Biochemist: What is our target, and what do we start from? I have these two sequences.
Target, an archaeal ArsR family transcriptional regulator: MSGGEILSTLLASEVRGDLLILFHKNPGLIDTVDGIARRIGRTTITVISDLRELLQLGLLKQKRIGASEVVFLDRARDREILESVANHLKTVQIGVAK
Starting binder, a 79-residue minibinder: SEEEEEEVEEELLEEILELVEDEDEEFRRIVRRRFREVLRQFRRYFRRNGFPSPVSLEVTFYYMQGEFIRQAREEAERQ

The predicted pose of the binder on its target:
């Protein structure tokens, strides 16, 4: 998946952006989908599809703790995505400057 | 809205200047000038491509803050 495709995935919606900001400002956050939705001031139903996309990208991971399923940021994957996205954004920056 | 974008841009400017708060004033001025230009460029890019604002600028800041500082360092070394 190219850095441009990853960037488009990350920026596909305002809700997805809010999720990204939440986890980057709180990189140790581990919470249920309901808890995550509350933290960004949204309902669970409005965040489910965006969370799924971030899980599919591998940026977020799920695990079971007791009866609950929780979501958390995969820091190693986040670093990989950061590098790909940053490299793509550098090309956007250069293209705008031309 | 344009007001929300301007508010976020000022907040991001404050954030990047905090990352370089221990640097000399000449370097911090390079960072300030370059970062303002970068924010305007990316805001226009995101508008043109239909990406949501201002959240796209905030996400970009997270992914690019180190690169923006490195670019400012390169310019400072040339001066």
């Amino acid at each position: 998946m190219s850095g441009g495709e990853i960037l488009s995935t990350l920026l596909a919606s305002e809700v997805r952006g809010d999720l990204l900001i939440l986890f980057h400002k709180n990189p140790g956050l581990i919470d249920t989908v309901d808890g995550i939705a509350r933290r960004i001031g949204r309902t669970t139903i409005t965040v489910i599809s965006d969370l799924r996309e971030l899980l599919q990208l591998g940026l977020l991971k799920q695990k079971r703790i007791g009866a609950s399923e929780v979501v958390f940021l995969d820091r190693a994957r986040d670093r990989e995505i950061l590098e790909s996205v940053a490299n793509h954004l550098k090309t956007v920056q250069i293209g705008v400057a031309k | 809205s344009e007001e929300e974008e301007e508010e976020v841009e000022e907040e991001l400017l404050e954030e990047i200047l905090e990352l370089v708060e221990d640097e000399d004033e000449e370097f911090r001025r390079i960072v300030r000038r370059r970062f303002r230009e970068v924010l305007r460029q990316f805001r226009r890019y995101f508008r043109r491509n239909g990406f949501p604002s201002p959240v796209s600028l905030e996400v970009t800041f997270y992914y690019m803050q180190g690169e923006f500082i490195r670019q400012a360092r390169e310019e400072a070394e040339r001066q």

Structural biologist: ArsR proteins are typically DNA-binding repressors, and this sequence may be one domain of one. The site is a mostly helical surface. Target L7, L10, L11, L20, I21, I81, L82, V85 and L89 make it greasy, while target E14, H24, K25, D78 and K90 add polar and charged spots. A loop, Q93 to A97, lies at one edge. The binder covers it with helix 2, helix 3 and the loop between them. Both the structures and the binding changes are computed by a model that scores predicted interfaces; none of this is measured.

Biochemist: Start in the middle of helix 3, with V59W. What does the valine do?

Structural biologist: V59 sits against target L11, G17, L20 and I21. With tryptophan, the modelled interaction gets much weaker. W59 gains target L7, L10 and H24, including an H-bond to H24, but loses G17. The binder shifts, and F42 and Y45 let go of target V92. The larger ring is probably too bulky for this spot.

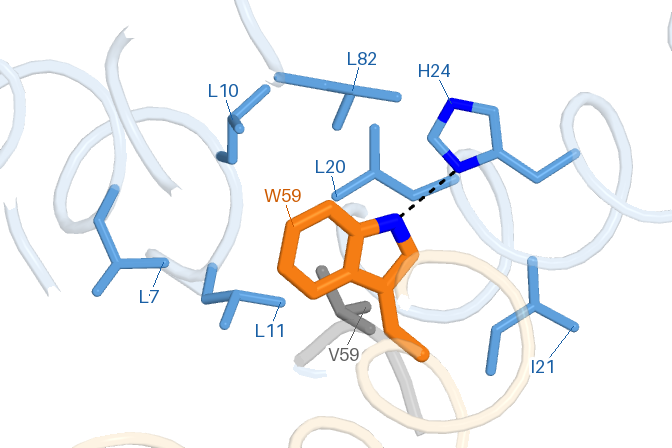
Close-up of V59W with target L7, L10, L11, L20, I21, H24 and L82; the old side chain is gray, the new one orange and the target's residues blue. Throughout, dashed lines are the polar contacts of just the one model drawn; the discussion ignores those that don't recur across predictions.

Biochemist: Next, F51H+S56Q. F51 is in the loop, against target S8 and L11, and S56 opens helix 3, also against L11.

Structural biologist: The modelled interaction gets weaker in this double mutant. H51 keeps no lasting contact, while Q56 still meets L11. The binder moves, and F42 loses target L89, V92 and Q93. Histidine is more polar than phenylalanine, which may suit greasy L11 less, but the pair can't tell us which substitution costs more.

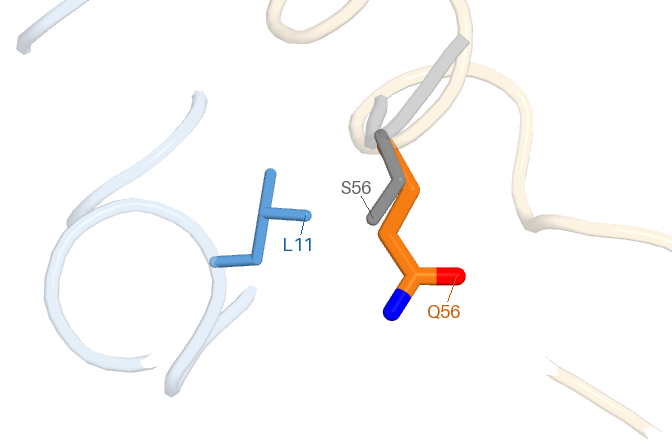
Close-up of S56Q with target L11.

Biochemist: Back to the best design so far, still the starting one. Y45 on helix 2 touches target V92. What about Y45N?

Structural biologist: The modelled interaction gets much weaker, and the model no longer settles on a trustworthy docked arrangement, so N45 has no contacts worth reading. Asparagine is small and polar, and likely a poor replacement for an aromatic ring beside a valine.

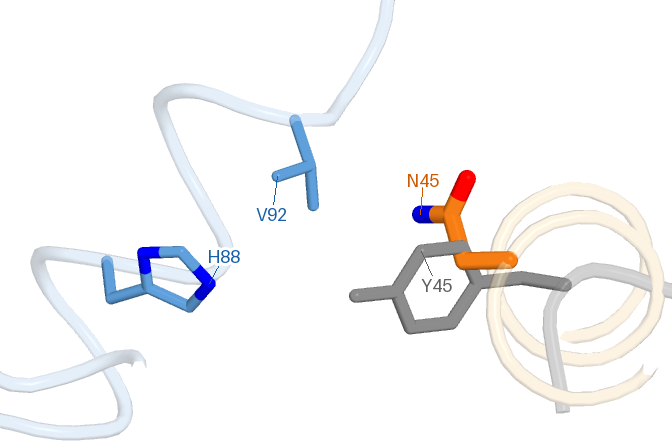
Close-up of Y45N with target H88 and V92.

Biochemist: And S56I on its own? That puts a greasy side chain where serine meets greasy L11.

Structural biologist: It sounds like a natural match, yet the modelled interaction gets much weaker, again without a dependable pose. Isoleucine is bulkier than serine, so crowding is a possible reason, though no contacts are left to confirm it.

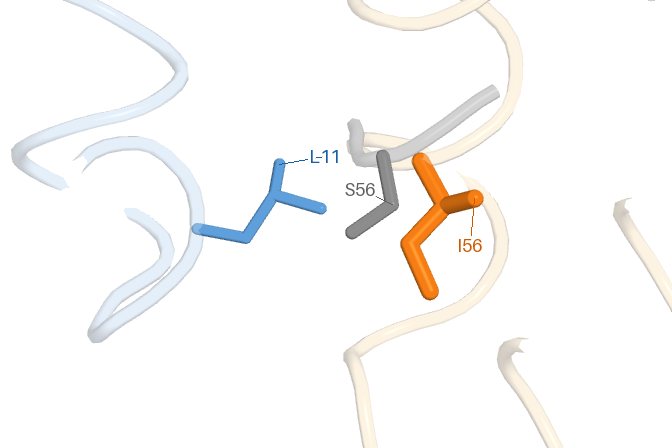
Close-up of S56I with target L11.

Biochemist: Now V55I+V59R. Both valines are on helix 3: V55 touches target E14 and G17, and V59 has the contacts you described.

Structural biologist: The modelled interaction gets much weaker, and the docking is no longer reliable. Arginine brings a charge to a largely greasy patch, which may be the main problem, but V55I comes along with it and can't be cleared.

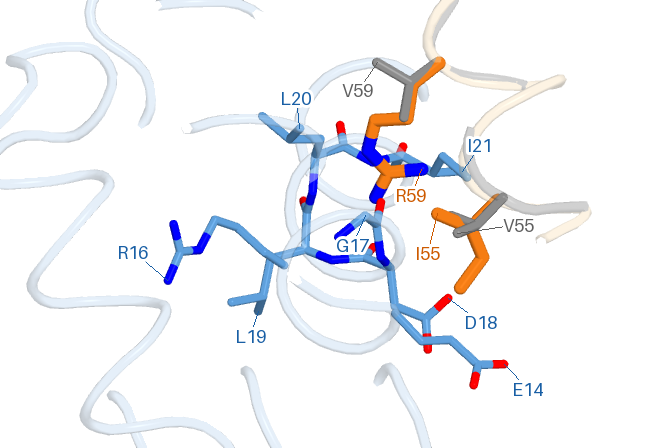
Close-up of V59R and V55I, laid onto the earlier design's pose, with target E14, R16, G17, D18, L19, L20 and I21.

Biochemist: If tryptophan is large at position 59, what about the small option, V59A?

Structural biologist: Here too the modelled interaction gets weaker, though not as drastically as with tryptophan. A59 keeps target L20 and I21 but loses L11 and G17. The binder shifts, and Y62 leaves target H24. Alanine probably offers too little greasy surface.

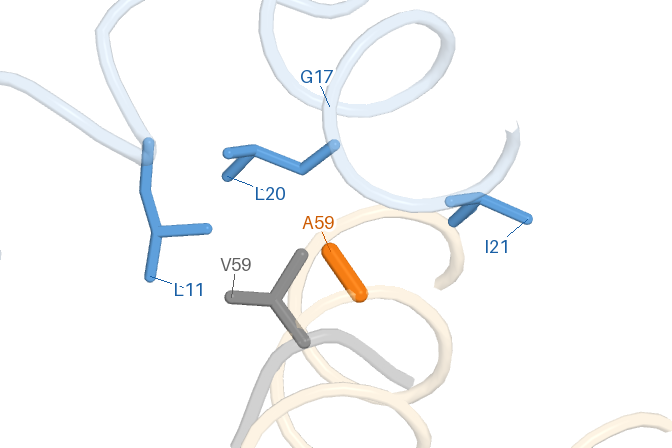
Close-up of V59A with target L11, G17, L20 and I21.

Biochemist: Then P52F+M64L. P52, in the loop, rests on target S13 and E14; M64, on helix 3, reaches target A86, L89 and K90.

Structural biologist: This mutant's modelled interaction gets much weaker. F52 finds no stable partner, and L64 keeps A86 and L89 but drops K90. The pose shifts, and F42 again loses L89, V92 and Q93. Phenylalanine may be too big for the loop, but the two substitutions can't be separated.

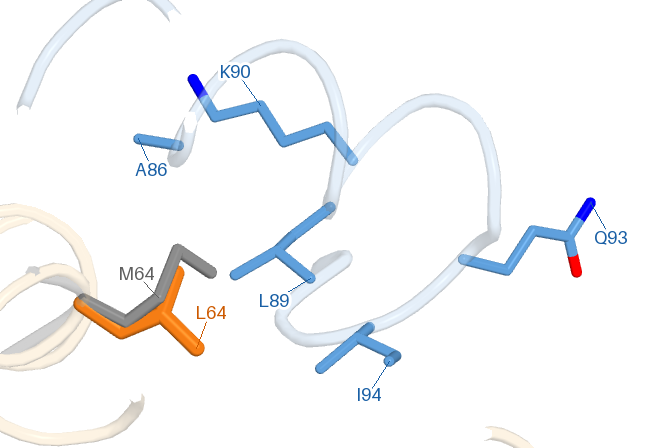
Close-up of M64L with target A86, L89, K90, Q93 and I94.

Biochemist: Let's try helix 2 with F42L+F46Y. F42 lies against target L89, V92 and Q93, and F46 against L11.

Structural biologist: The modelled interaction gets stronger, so both substitutions are carried forward. L42 now meets target I94, and Y46 stays on L11. Nearby, R34 and Q41 each H-bond to the backbone of target G95. Q41 made that same bond in weaker mutants, so it can't be the whole explanation. The smaller leucine may let helix 2 sit better by the edge loop, but the gain belongs to the pair.

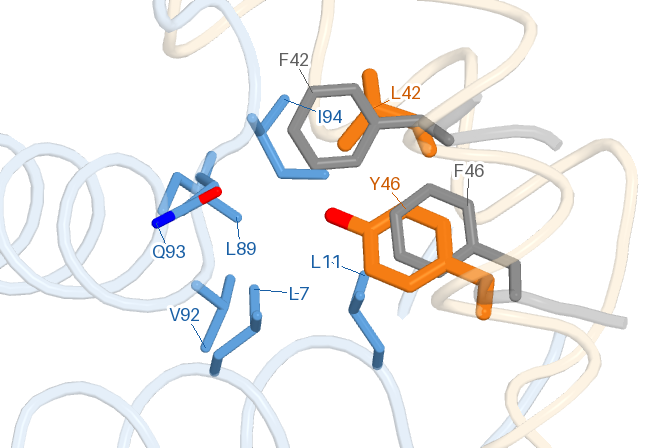
Close-up of F42L and F46Y with target L7, L11, L89, V92, Q93 and I94.

Biochemist: So the best design so far has L42 and Y46. On it, Y45E+Y63W?

Structural biologist: In this design Y45 touches target V92 and H-bonds to H88. Y63, on helix 3, contacts target L10, H24, D78, I81 and L82, with an H-bond to D78. Once both are replaced, the modelled interaction gets much weaker and no credible pose remains. Glutamate puts a charge beside V92, and tryptophan lacks tyrosine's hydroxyl; either could hurt.

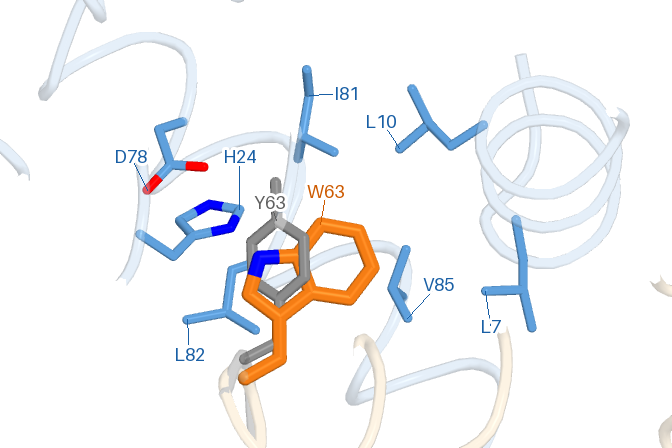
Close-up of Y63W with target L7, L10, H24, D78, I81, L82 and V85.

Biochemist: G66P is on helix 3 too, where the glycine has no steady contact with the target.

Structural biologist: Even so, the modelled interaction gets much weaker. P66 only grazes target L82. E58 gains a salt bridge with target K25, but M64 loses A86. Proline fits poorly inside a helix, so the likely cost is to the binder's own shape.

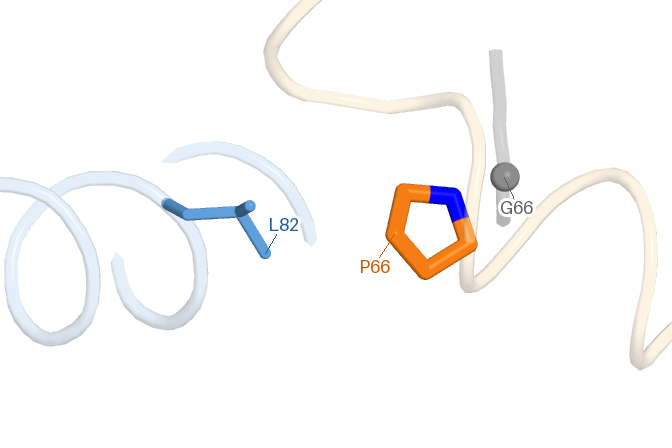
Close-up of G66P with target L82.

Biochemist: What of F51R+Y63S? F51 still touches S8 and L11, and Y63 has the contacts you just listed.

Structural biologist: The modelled interaction gets much weaker, and the model can't place the binder with confidence. The mutant gives up two aromatic rings at once, one for a charge and one for a tiny polar group. Both losses plausibly matter, in unknown shares.

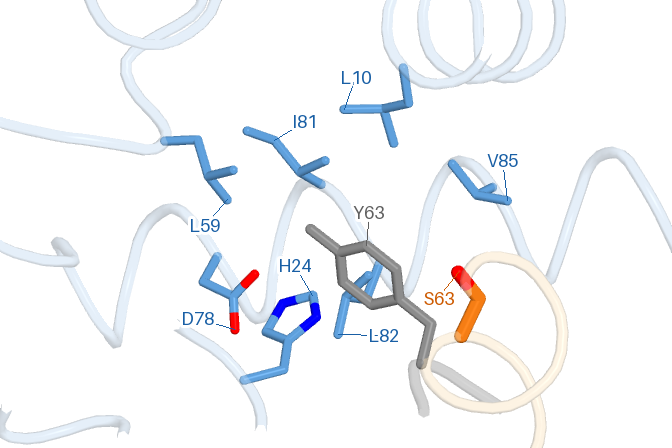
Close-up of Y63S with target L10, H24, L59, D78, I81, L82 and V85.

Biochemist: P52Y tests the loop proline alone. In the best design so far, it touches target L11 and S13.

Structural biologist: Tyrosine makes the modelled interaction much weaker. Y52 holds no lasting contact, and V55 loses target E14. New polar links, E58 to K25 and Y63 to H24, don't make up for it. A large ring seems unable to take the compact proline's place.

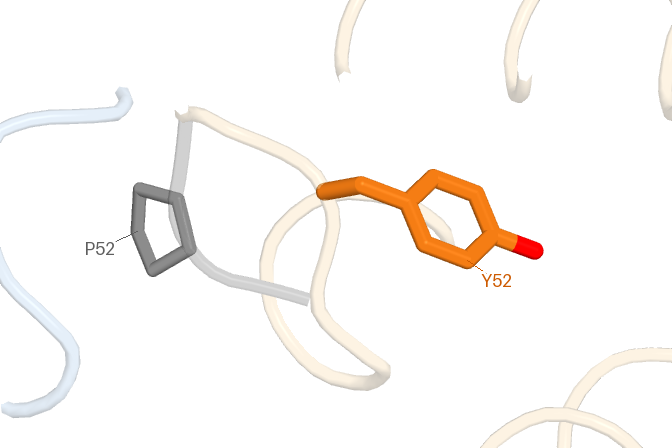
Close-up of P52Y, with the old binder laid onto the new pose and no target residue close enough to be drawn.

Biochemist: How about F51L+S56Y, which moves the aromatic ring from the loop to the start of helix 3?

Structural biologist: F51 starts on S8 and L11, and S56 on L11. After the swap, the modelled interaction gets much weaker. L51 has only a faint touch on L11. Y56 does well locally, reaching L11 and S13 and H-bonding to the backbone of target E14, but P52 loses S13. Those new contacts evidently don't pay for the losses, and the pair hides which substitution is to blame.

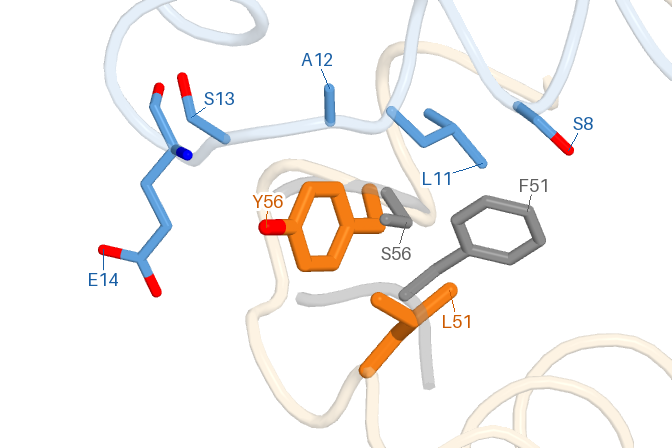
Close-up of S56Y and F51L with target S8, L11, A12, S13 and E14.

Biochemist: And F51Y, which keeps a ring in the loop?

Structural biologist: The modelled interaction stays about the same, so the best design so far keeps F51. Y51 touches the same S8 and L11. The ring appears to be what counts, with the added hydroxyl neither helping nor hurting.

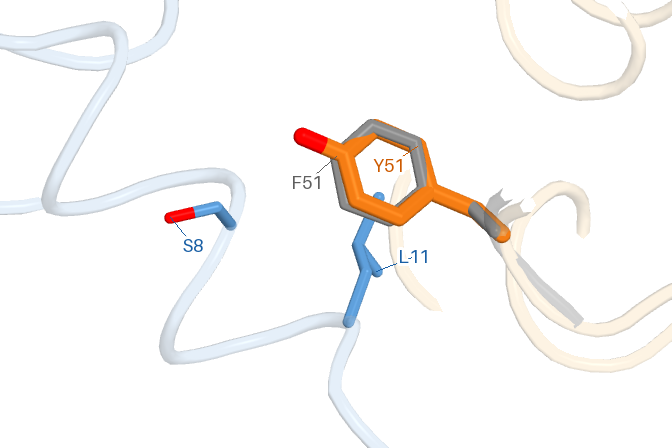
Close-up of F51Y with target S8 and L11.

Biochemist: S56T is a gentle substitution: still a hydroxyl, one methyl more, next to L11.

Structural biologist: Gentle on paper, but the modelled interaction gets much weaker. T56 still contacts L11, and E58 even gains a salt bridge with K25, while P52 loses S13. The contacts don't really account for so large a drop; a tight fit around S56 is only a guess.

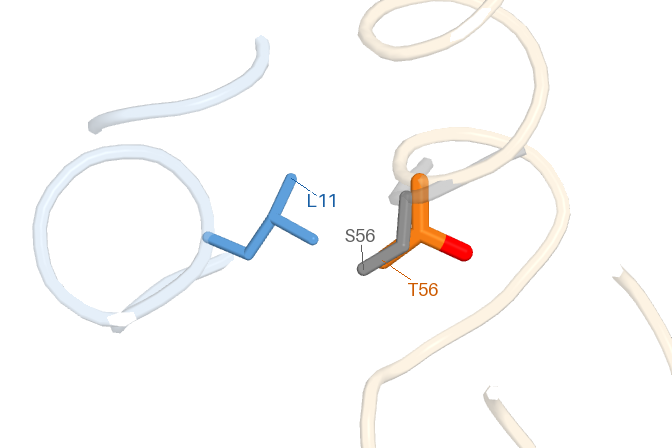
Close-up of S56T with target L11.

Biochemist: V38A next, on helix 2. The valine only brushes target I94 and G95.

Structural biologist: The modelled interaction gets weaker. A38 brushes the same two residues, and L42 picks up L89. Losing some greasy surface by the edge loop may be enough to matter.

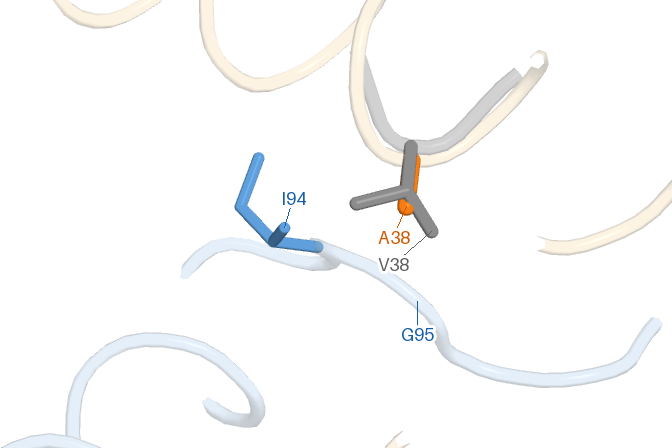
Close-up of V38A with target I94 and G95.

Biochemist: A72V lies near the end of helix 3, with no steady target contact.

Structural biologist: Nor does V72 make one, yet the modelled interaction gets stronger, and V72 is carried forward with L42 and Y46. Y45 now reaches target L7 and I94 instead of V92, and R34 trades its G95 H-bond for contact with A97. Why a substitution away from the interface does this, the contacts don't say.

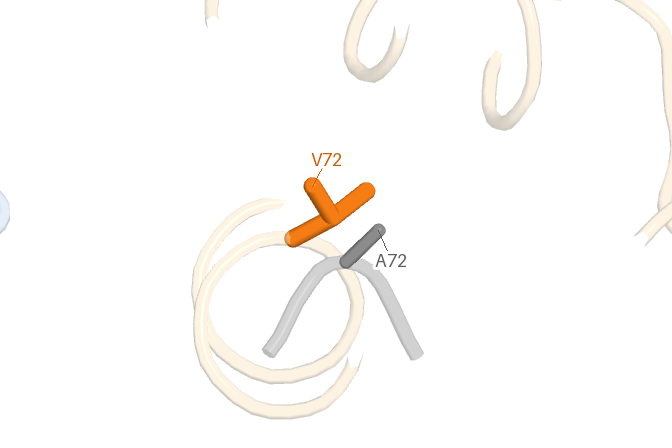
Close-up of A72V, with no target residue close enough to be drawn.

Biochemist: On that design, E37R+Y62R. E37, on helix 2, has no steady contact; Y62, on helix 3, touches target H24 and D78 and H-bonds to D78.

Structural biologist: The modelled interaction gets much weaker. R37 does H-bond to the backbone of target V96, but R62 ends up against K25, and Y46 loses L11. Two positive charges side by side repel, a likely part of the cost.

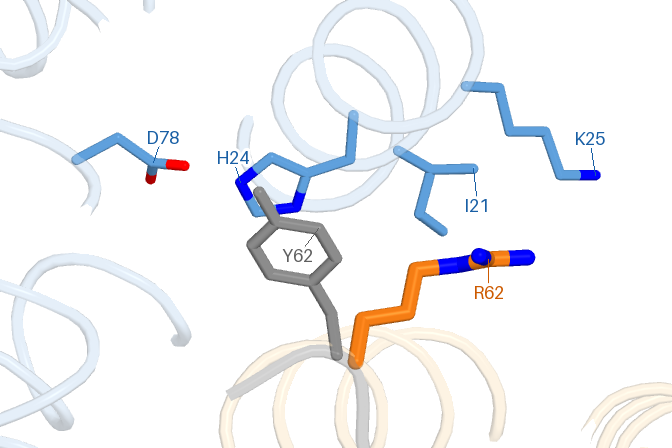
Close-up of Y62R with target I21, H24, K25 and D78.

Biochemist: Y62R+E67D gives Y62R a different partner. E67 is on helix 3, in a salt bridge with target K90.

Structural biologist: Again the modelled interaction gets much weaker. D67 keeps the salt bridge, while R62 once more sits by K25. Y62R is common to both poor mutants, which makes it the likelier culprit, though it is never tested alone.

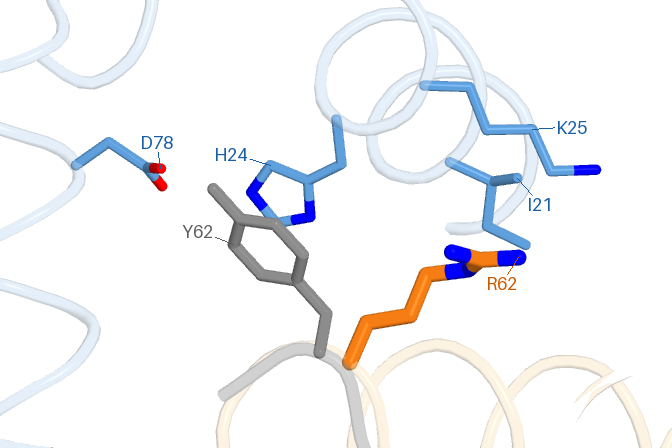
Close-up of Y62R with target I21, H24, K25 and D78.

Biochemist: Then which design finishes best?

Structural biologist: The one with F42L, F46Y and A72V. Its modelled interaction is much stronger than the starting design's, and its predicted interface is confident.
Final binder: SEEEEEEVEEELLEEILELVEDEDEEFRRIVRRRFREVLRQLRRYYRRNGFPSPVSLEVTFYYMQGEFIRQVREEAERQ

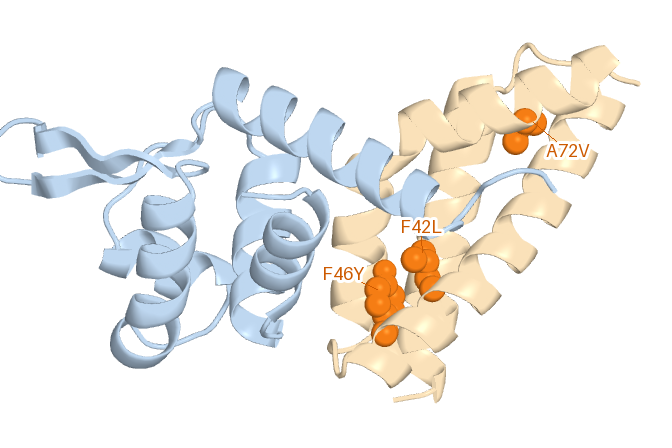
The whole final complex, target pale blue and binder pale orange, with the side chains that differ from the start as orange spheres.

Biochemist: So what does this target want from a binder?

Structural biologist: The predictions favor a mid-sized greasy residue at 59, against target L11, G17 and L20: alanine and tryptophan both do worse. They favor serine at 56, where every replacement tried scores lower, two of them alone. In the loop, they favor an aromatic at 51, phenylalanine or tyrosine, and the compact proline at 52.

On helix 2, they favor tyrosine at 45, valine at 38, and leucine at 42 together with tyrosine at 46. On helix 3, tyrosines at 62 and 63 look valuable for combining a ring with H-bonds to D78, though their replacements were only tried in pairs. E67 suits K90 by charge, but its own worth is untested.

As for what to avoid, the predictions speak against proline at 66, and probably against a positive charge near K25 or any charge in the greasy patch. Valine at 72 helps for reasons the contacts don't show. And a new H-bond or salt bridge is no guarantee: several weaker mutants gain one.